A nanobody against a Hymenobacter S1 motif domain-containing protein

The surface this nanobody covers on its target, an S1 motif domain-containing protein from Hymenobacter, is a helical stretch rich in leucine and alanine, together with a neighbouring loop. The structures and outcomes here are all computed, and nothing said about binding comes from a measurement.

Target sequence: MNGWRIIPNPPFADGLFSEQQTAAWELLKLHLPAGNVLTGKVYIQAEFGVFYDAGLGFPVLINVTEFGNPEGGMLFPDDYPALGSTISGKVWGFDETNRQIRVGRLPDFRVTYRLYTAEEGGRKTPAY

Starting nanobody: QVQLQESGGGLVQAGGSLRLSCAASGYTFSANSHAWYRQAPGKEREFVAAINPNGITRYADSVKGRFTISRDNAKNTVYLQMNSLKPEDTAVYYCAALVFEGGKLNLYWGQGTQVTVSS

Co-folded model of the target and the binder:
């Protein structure tokens, strides 16, 4: 977790893989089809994106490519959604290994990102 | 207050059938997802079947083709039809509901009903 920015008392400190959390995860995946919008507060900034807490018992991850600025590359951490700020994203998938909900940015912001990054095949990657 | 009450368990011979019911109250039944889990002695509770508000279902591989989950929104009830029962299906069966309340998603459990399949 070198270079990560984290609030003092982050959620999910007790882990995500107890029997109760496993049952919750399986039901959540059936309950939350793709396209649902999740809103919550950012508790971790990492070079690849931000994690936020939407009250669902599992981390929500939005990748840096989903909130990129008009000039292309995002400078970590100052260009990223701030710790404690509210952000929204649209569900597109679930990471089974880490039990993280994966969201994309709402279409209006994503359209702005595409206009500024020049091409769909040229995705910026996190530094180092 | 969310309440889930299972019924329909009992003793049955291998190859037989049982239908479990889960009567629900204290929340908007039609808007939430429901599931059946089971726990055999000395084992962890395991997933059996689930159904979402749109009627989309999911099953554990071990019960696929033999068990059917269904829901009746008019009766606030979830069902598990269990056919071709085997001794390894012997367990306490629990109803579960994933309920959104107070801005937070919570998982609730019933008290369980015993199913015993004799050879």
């Amino acid at each position: 977790m070198n270079g990560w920015r984290i609030i003092p008392n982050p959620p999910f400190a007790d882990g995500l893989f107890s029997e109760q959390q496993t049952a919750a995860w399986e039901l959540l995946k059936l309950h939350l089809p793709a396209g649902n919008v999740l809103t919550g507060k950012v508790y971790i900034q990492a070079e690849f994106g931000v994690f936020y807490d939407a009250g669902l018992g599992f981390p929500v991850l939005i990748n840096v490519t989903e909130f990129g600025n008009p000039e292309g590359g995002m400078l970590f951490p100052d260009d990223y959604p701030a710790l404690g700020s509210t952000i929204s994203g649209k569900v597109w998938g679930f990471d089974e290994t880490n039990r993280q909900i994966r969201v994309g940015r709402l279409p209006d912001f994503r359209v702005t990102y595409r206009l500024y990054t020049a091409e769909e095949g040229g995705r910026k990657t996190p530094a180092y | 207050q969310v309440q889930l009450q299972e019924s329909g368990g009992g003793l049955v011979q291998a190859g037989g059938s049982l239908r479990l019911s889960c009567a629900a109250s204290g929340y908007t039944f039609s808007a939430n997802s429901h599931a059946w889990y089971r726990q055999a002695p000395g084992k962890e509770r395991e997933f059996v079947a689930a159904i979402n508000p749109n009627g989309i279902t999911r099953y554990a591989d071990s019960v696929k083709g033999r068990f059917t989950i269904s829901r009746d929104n008019a009766k606030n009830t979830v069902y598990l039809q269990m056919n071709s029962l085997k001794p390894e299906d012997t367990a306490v069966y629990y109803c579960a509901a994933l309920v959104f309340e107070g801005g937070k998603l919570n998982l609730y459990w019933g008290q369980g009903t015993q199913v015993t399949v004799s050879s």

Numbering runs sequentially along each chain and follows no antibody scheme. The helical part of the target site spans Q20 to H31, and the loop supplies G55 and L56. Each candidate makes one substitution in the running best, which at first is the starting nanobody.

Binder N32, in CDR1, only grazes target H31. Claim: the N32L variant and the running best are predicted to bind about equally. True or false? False; the variant is predicted to bind far worse. It cannot be placed reliably on the target. A bulky nonpolar side chain may suit this loop position poorly.

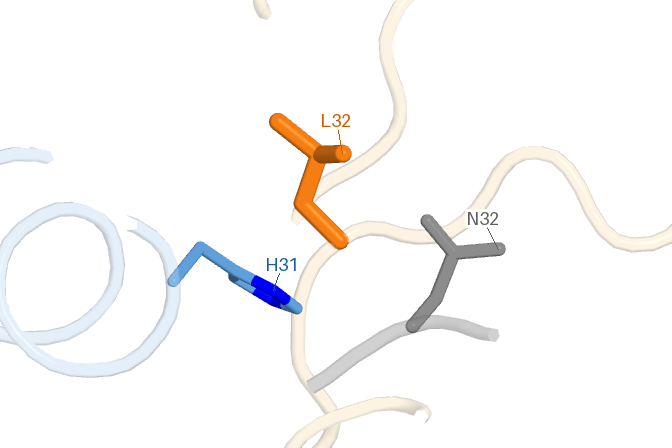
N32L beside target H31, with the old side chain gray, the new one orange and the target's residues blue. Here and below, any dashes link polar atoms that lie close in one sampled model; the text follows the consensus of the predictions, so the two can differ.

Binder A35, in CDR1, rests against target L27. If you tried A35M, what outcome for binding would you anticipate? A steep predicted decline. No dependable bound arrangement emerges. Methionine is nonpolar like alanine but much longer, so the likely trouble is a lack of room beside the leucine.

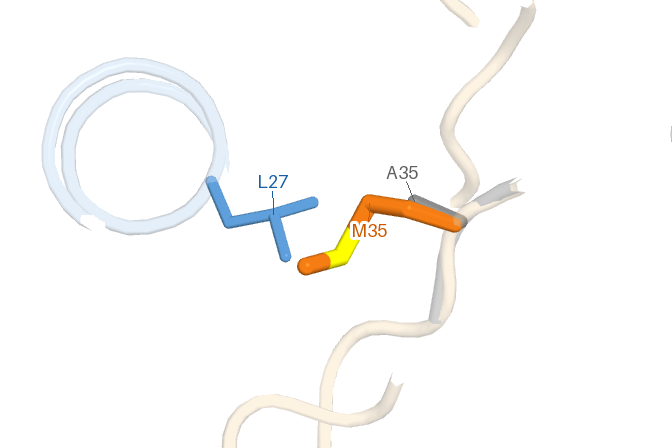
A35M laid onto the earlier design's pose, with target L27.

Binder A50, in CDR2, makes glancing contact with target L27 and L30. Relative to the running best, would A50I be expected to raise or lower binding? Lower it, most likely by a wide margin. The variant's position on the target is uncertain. Isoleucine often pairs well with leucines, but its branched side chain may overfill this space.

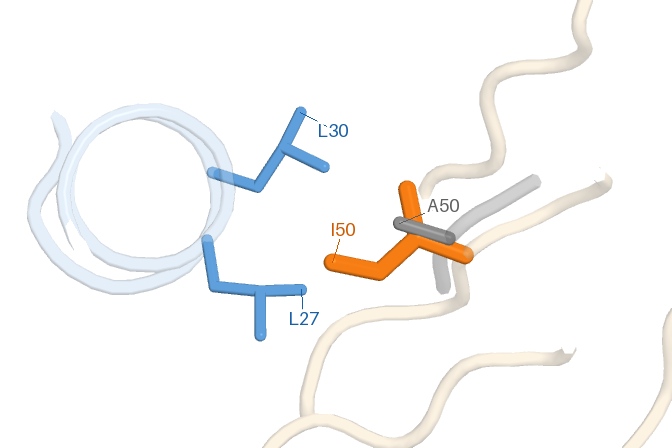
A50I with target L27 and L30.

N32G removes the binder side chain that brushes target H31. Is this candidate predicted to improve on the running best? Yes, and it becomes the running best. G32 has no persistent target contact, but neighbouring binder S33 now lies against target L27. Glycine's flexibility may let CDR1 settle closer to the helix, which leucine at this position would not encourage.

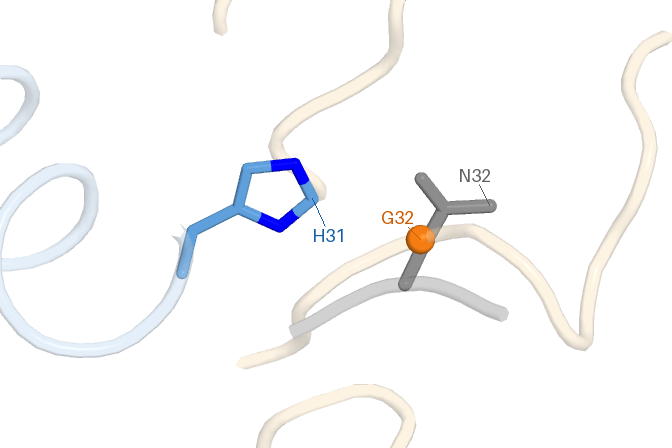
N32G with target H31.

Binder H34, in CDR1, is just within reach of target L27. Claim: H34M leaves predicted binding about the same. True or false? False; the variant is predicted to bind worse and is set aside. M34 makes no lasting contact with the target. Since the histidine's contact is marginal, its ring may matter more for supporting the binder's own structure.

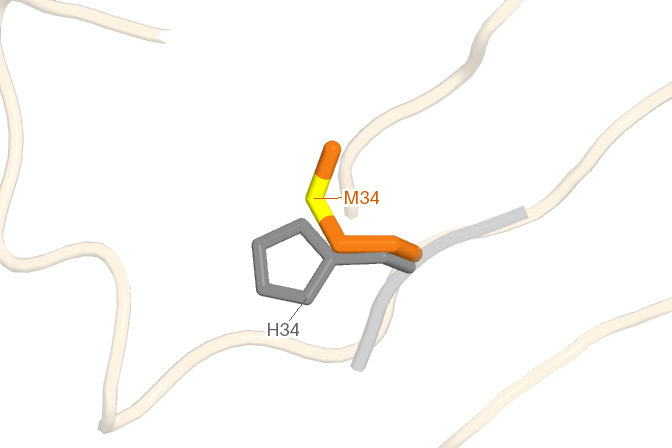
H34M in the binder.

Binder S33, in CDR1, lies against target L27 and H31 and hydrogen-bonds to the latter. What would you anticipate from S33K? A large decline in predicted binding. The candidate finds no convincing fit. Lysine is probably too long to replace a short hydroxyl so near the helix, and it brings a charge beside a leucine.

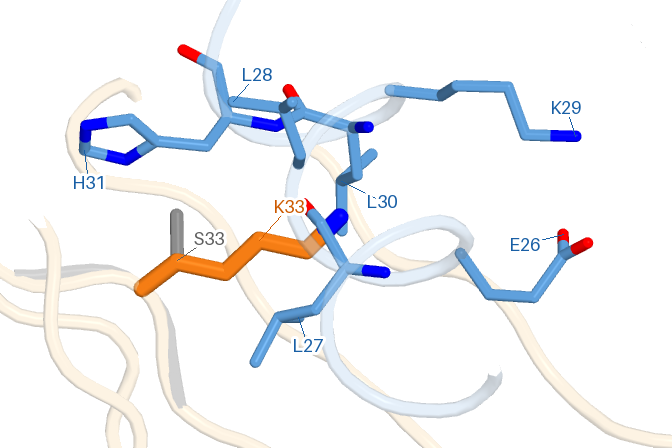
S33K laid onto the earlier design's pose, with target E26 through H31.

Binder E101, in CDR3, has no regular partner on the target. Would E101Q be expected to raise or lower binding? Raise it, most likely, and the substitution joins N32G in the running best. Q101 has no regular partner either, so contacts do not explain the gain. Removing a negative charge might help through longer-range electrostatics or the shape of the loop.

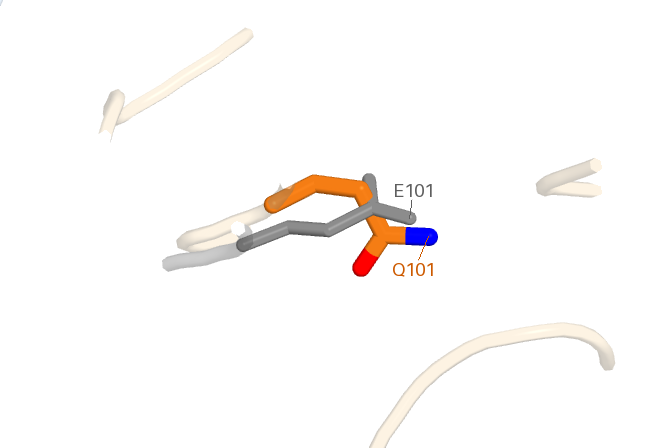
E101Q in the binder.

Binder I56, in CDR2, sits against target L30. Could you say whether I56N is predicted to be an improvement? No, it is a long step backward in predicted binding. N56 only skims L30. The likely cost is the loss of a snug hydrophobic contact, which a polar amide cannot reproduce.

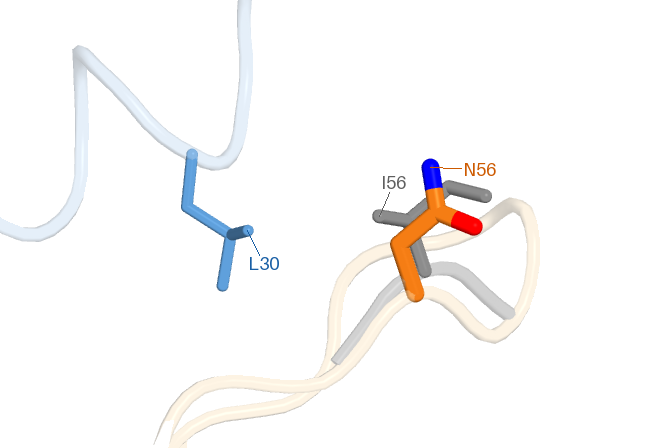
I56N with target L30.

Q101R puts a positive charge where the binder's glutamine has no persistent target contact. Claim: this variant and the running best are predicted to bind about equally. True or false? True, and Q101 stays. R101 also lacks a steady contact, while binder L105 loses its contact with target H31. With neutral and positive residues faring alike, the earlier gain here probably comes from removing glutamate.

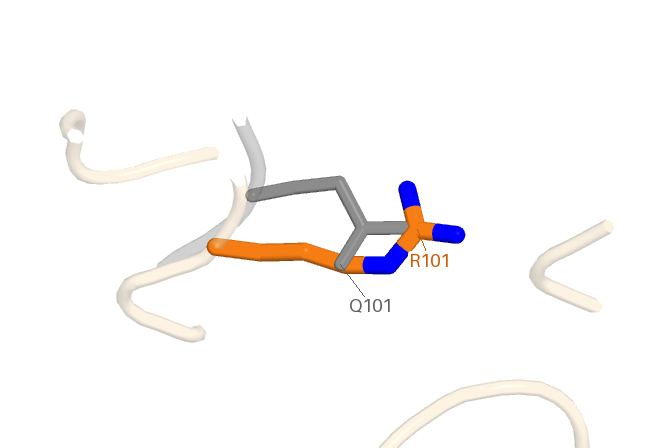
Q101R in the binder.

Binder L107, in CDR3, nestles against target Q20, A23 and A24, and its backbone hydrogen-bonds to Q20. If you tried L107K, what would you expect? A sharp fall in predicted binding. No reliable complex is obtained. The target's alanines offer nothing to offset a charge, so burying lysine against them is probably costly.

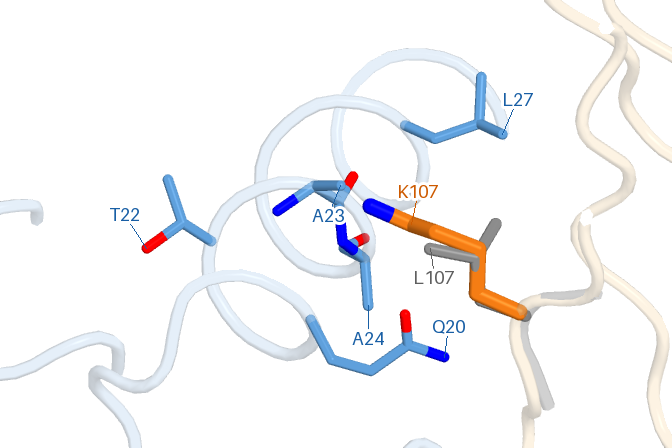
L107K laid onto the earlier design's pose, with target Q20, T22, A23, A24 and L27.

I56S puts serine in place of the binder isoleucine that leans on target L30. Should this raise or lower predicted binding? Lower it, and greatly. The variant has no well-defined placement. Both serine and asparagine fare badly here, which suggests that L30 needs a sizeable nonpolar partner.

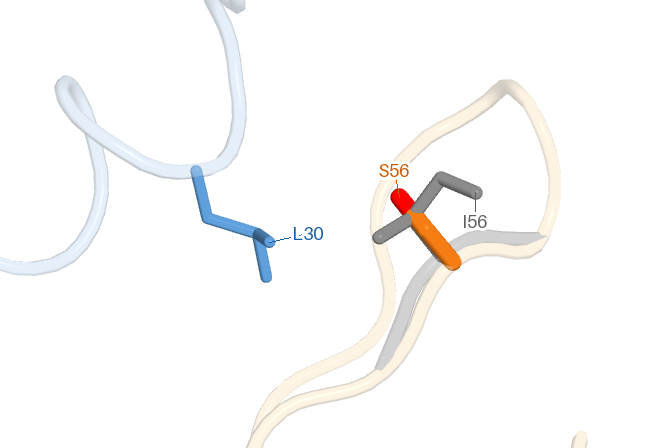
I56S laid onto the earlier design's pose, with target L30.

Binder R58, in CDR2, forms a salt bridge with target E26 in the starting design, but in the running best it simply lies along target L30. Is R58W predicted to be an improvement? No, it is a major setback in the predictions. Its bound position is too uncertain to assign contacts. A broad, rigid ring may not fit where arginine's flexible chain does, and losing the positive charge near E26 could also matter.

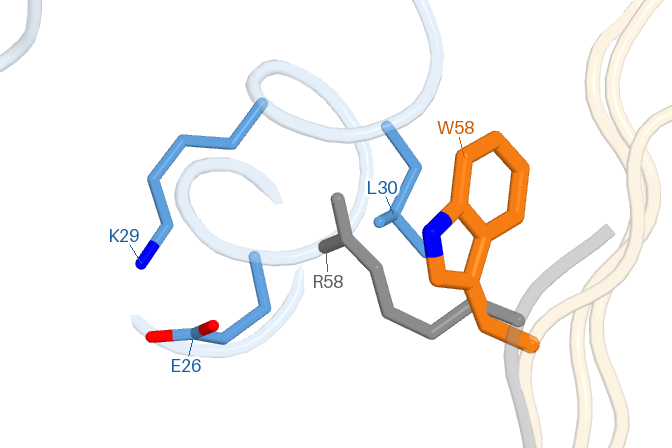
R58W with target E26, K29 and L30.

In the running best, which carries N32G and E101Q, binder H34 has no consistent target contact. Claim: H34M in this setting leaves predicted binding about equal. True or false? False; the variant is predicted to bind far worse. M34 gains no steady contact, and binder L105 no longer rests on target H31. Both results for this substitution suggest that the histidine helps position other interface residues.

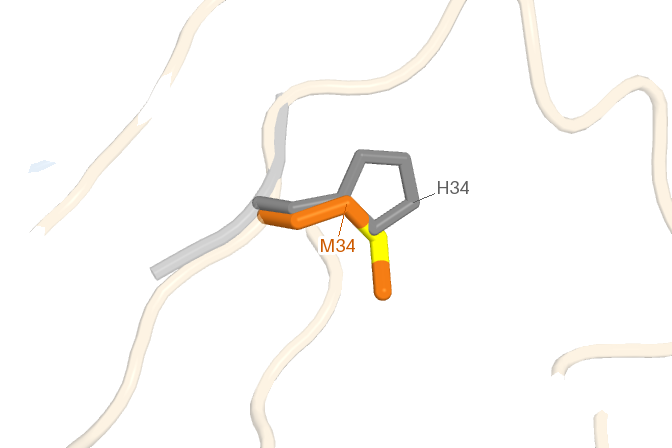
H34M in the binder.

Binder S33 now touches target H31 and hydrogen-bonds to it. What outcome would you anticipate for S33T? A predicted improvement, which is carried into the running best. T33 keeps both interactions, and binder Y37, in the framework, gains a contact with target L27. Unlike lysine, threonine preserves the short reach to a hydroxyl, and its extra methyl group may tighten the local fit.

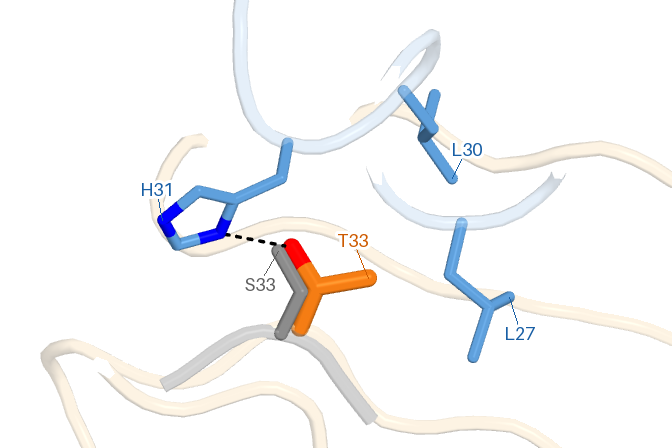
S33T with target L27, L30 and H31.

Binder N52, in CDR2, sits against target L30 and hydrogen-bonds to its backbone. Would N52D be expected to raise or lower binding? Lower it, most likely by a lot. D52 still touches L30, but the hydrogen bond is gone. Asparagine's amide can donate to a backbone carbonyl and aspartate cannot, so the substitution probably leaves an unpaired charge at the interface.

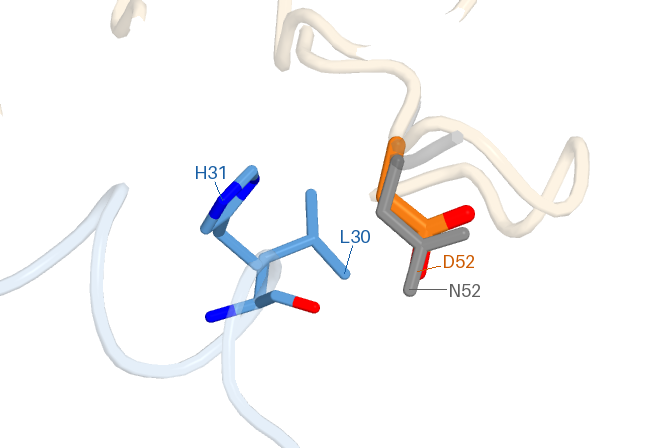
N52D with target L30 and H31.

Binder N54, in CDR2, makes no sustained contact with the target. Is the N54G variant predicted to improve on the running best? No, the two are roughly equal, and N54 stays. G54 makes no sustained contact either, so this side chain appears to contribute little.

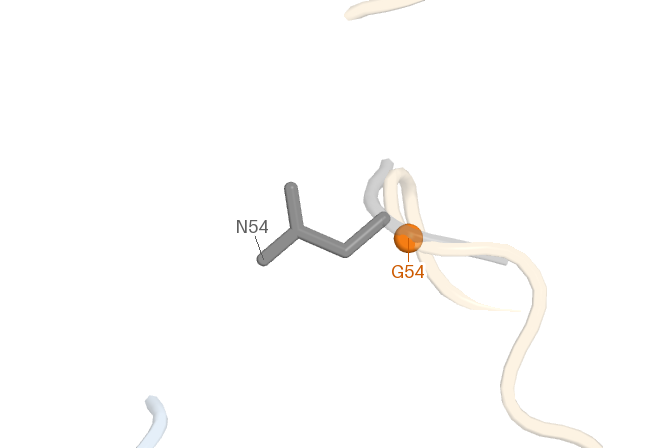
N54G in the binder.

Binder G102, in CDR3, has no steady partner on the target. Claim: the G102S variant and the running best are predicted to bind about equally. True or false? True, so the running best is unchanged. S102 picks up no lasting contact, and the loop seems able to accommodate a small side chain here.

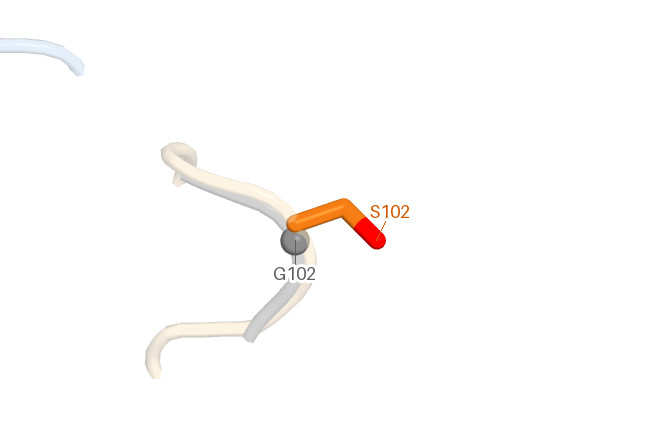
G102S in the binder.

The best design in the series carries N32G, S33T and E101Q. It is predicted to bind far better than the starting nanobody, and its interface is modelled with confidence.

Final nanobody: QVQLQESGGGLVQAGGSLRLSCAASGYTFSAGTHAWYRQAPGKEREFVAAINPNGITRYADSVKGRFTISRDNAKNTVYLQMNSLKPEDTAVYYCAALVFQGGKLNLYWGQGTQVTVSS

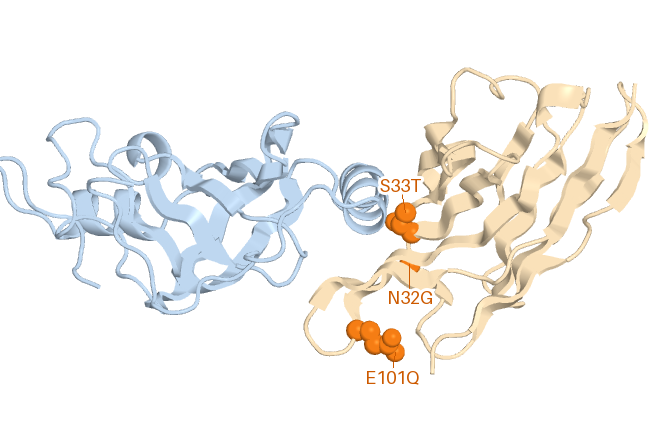
The whole final complex, with the target pale blue, the binder pale orange and the side chains that differ from the start as orange spheres.

The predictions favor a binder that covers the target's helical leucines and alanines with nonpolar groups of the right size. Binder I56 on target L30 and binder L107 on target A23 and A24 appear to need hydrophobic side chains, while binder A35 and A50, near target L27, do better small. In the final model, binder Y37, L98 and W109 extend this cover, and binder F100, K104 and L105 meet the target loop, with a backbone hydrogen bond from L105 to target G55. No candidate tests those positions.

The favored polar contacts are short and precise: threonine at binder position 33 for target H31, and asparagine at binder position 52 for the backbone of target L30. Elsewhere in the binder, the predictions prefer glycine at 32, histidine at 34, arginine at 58, and glutamine or arginine over glutamate at 101. The modest substitutions at 54 and 102 make little difference.

They weigh against large side chains at binder positions 32, 33, 35 and 50, methionine at 34 and tryptophan at 58. They also disfavor polar or charged replacements for I56 and L107, and an acid in place of the amide at 52.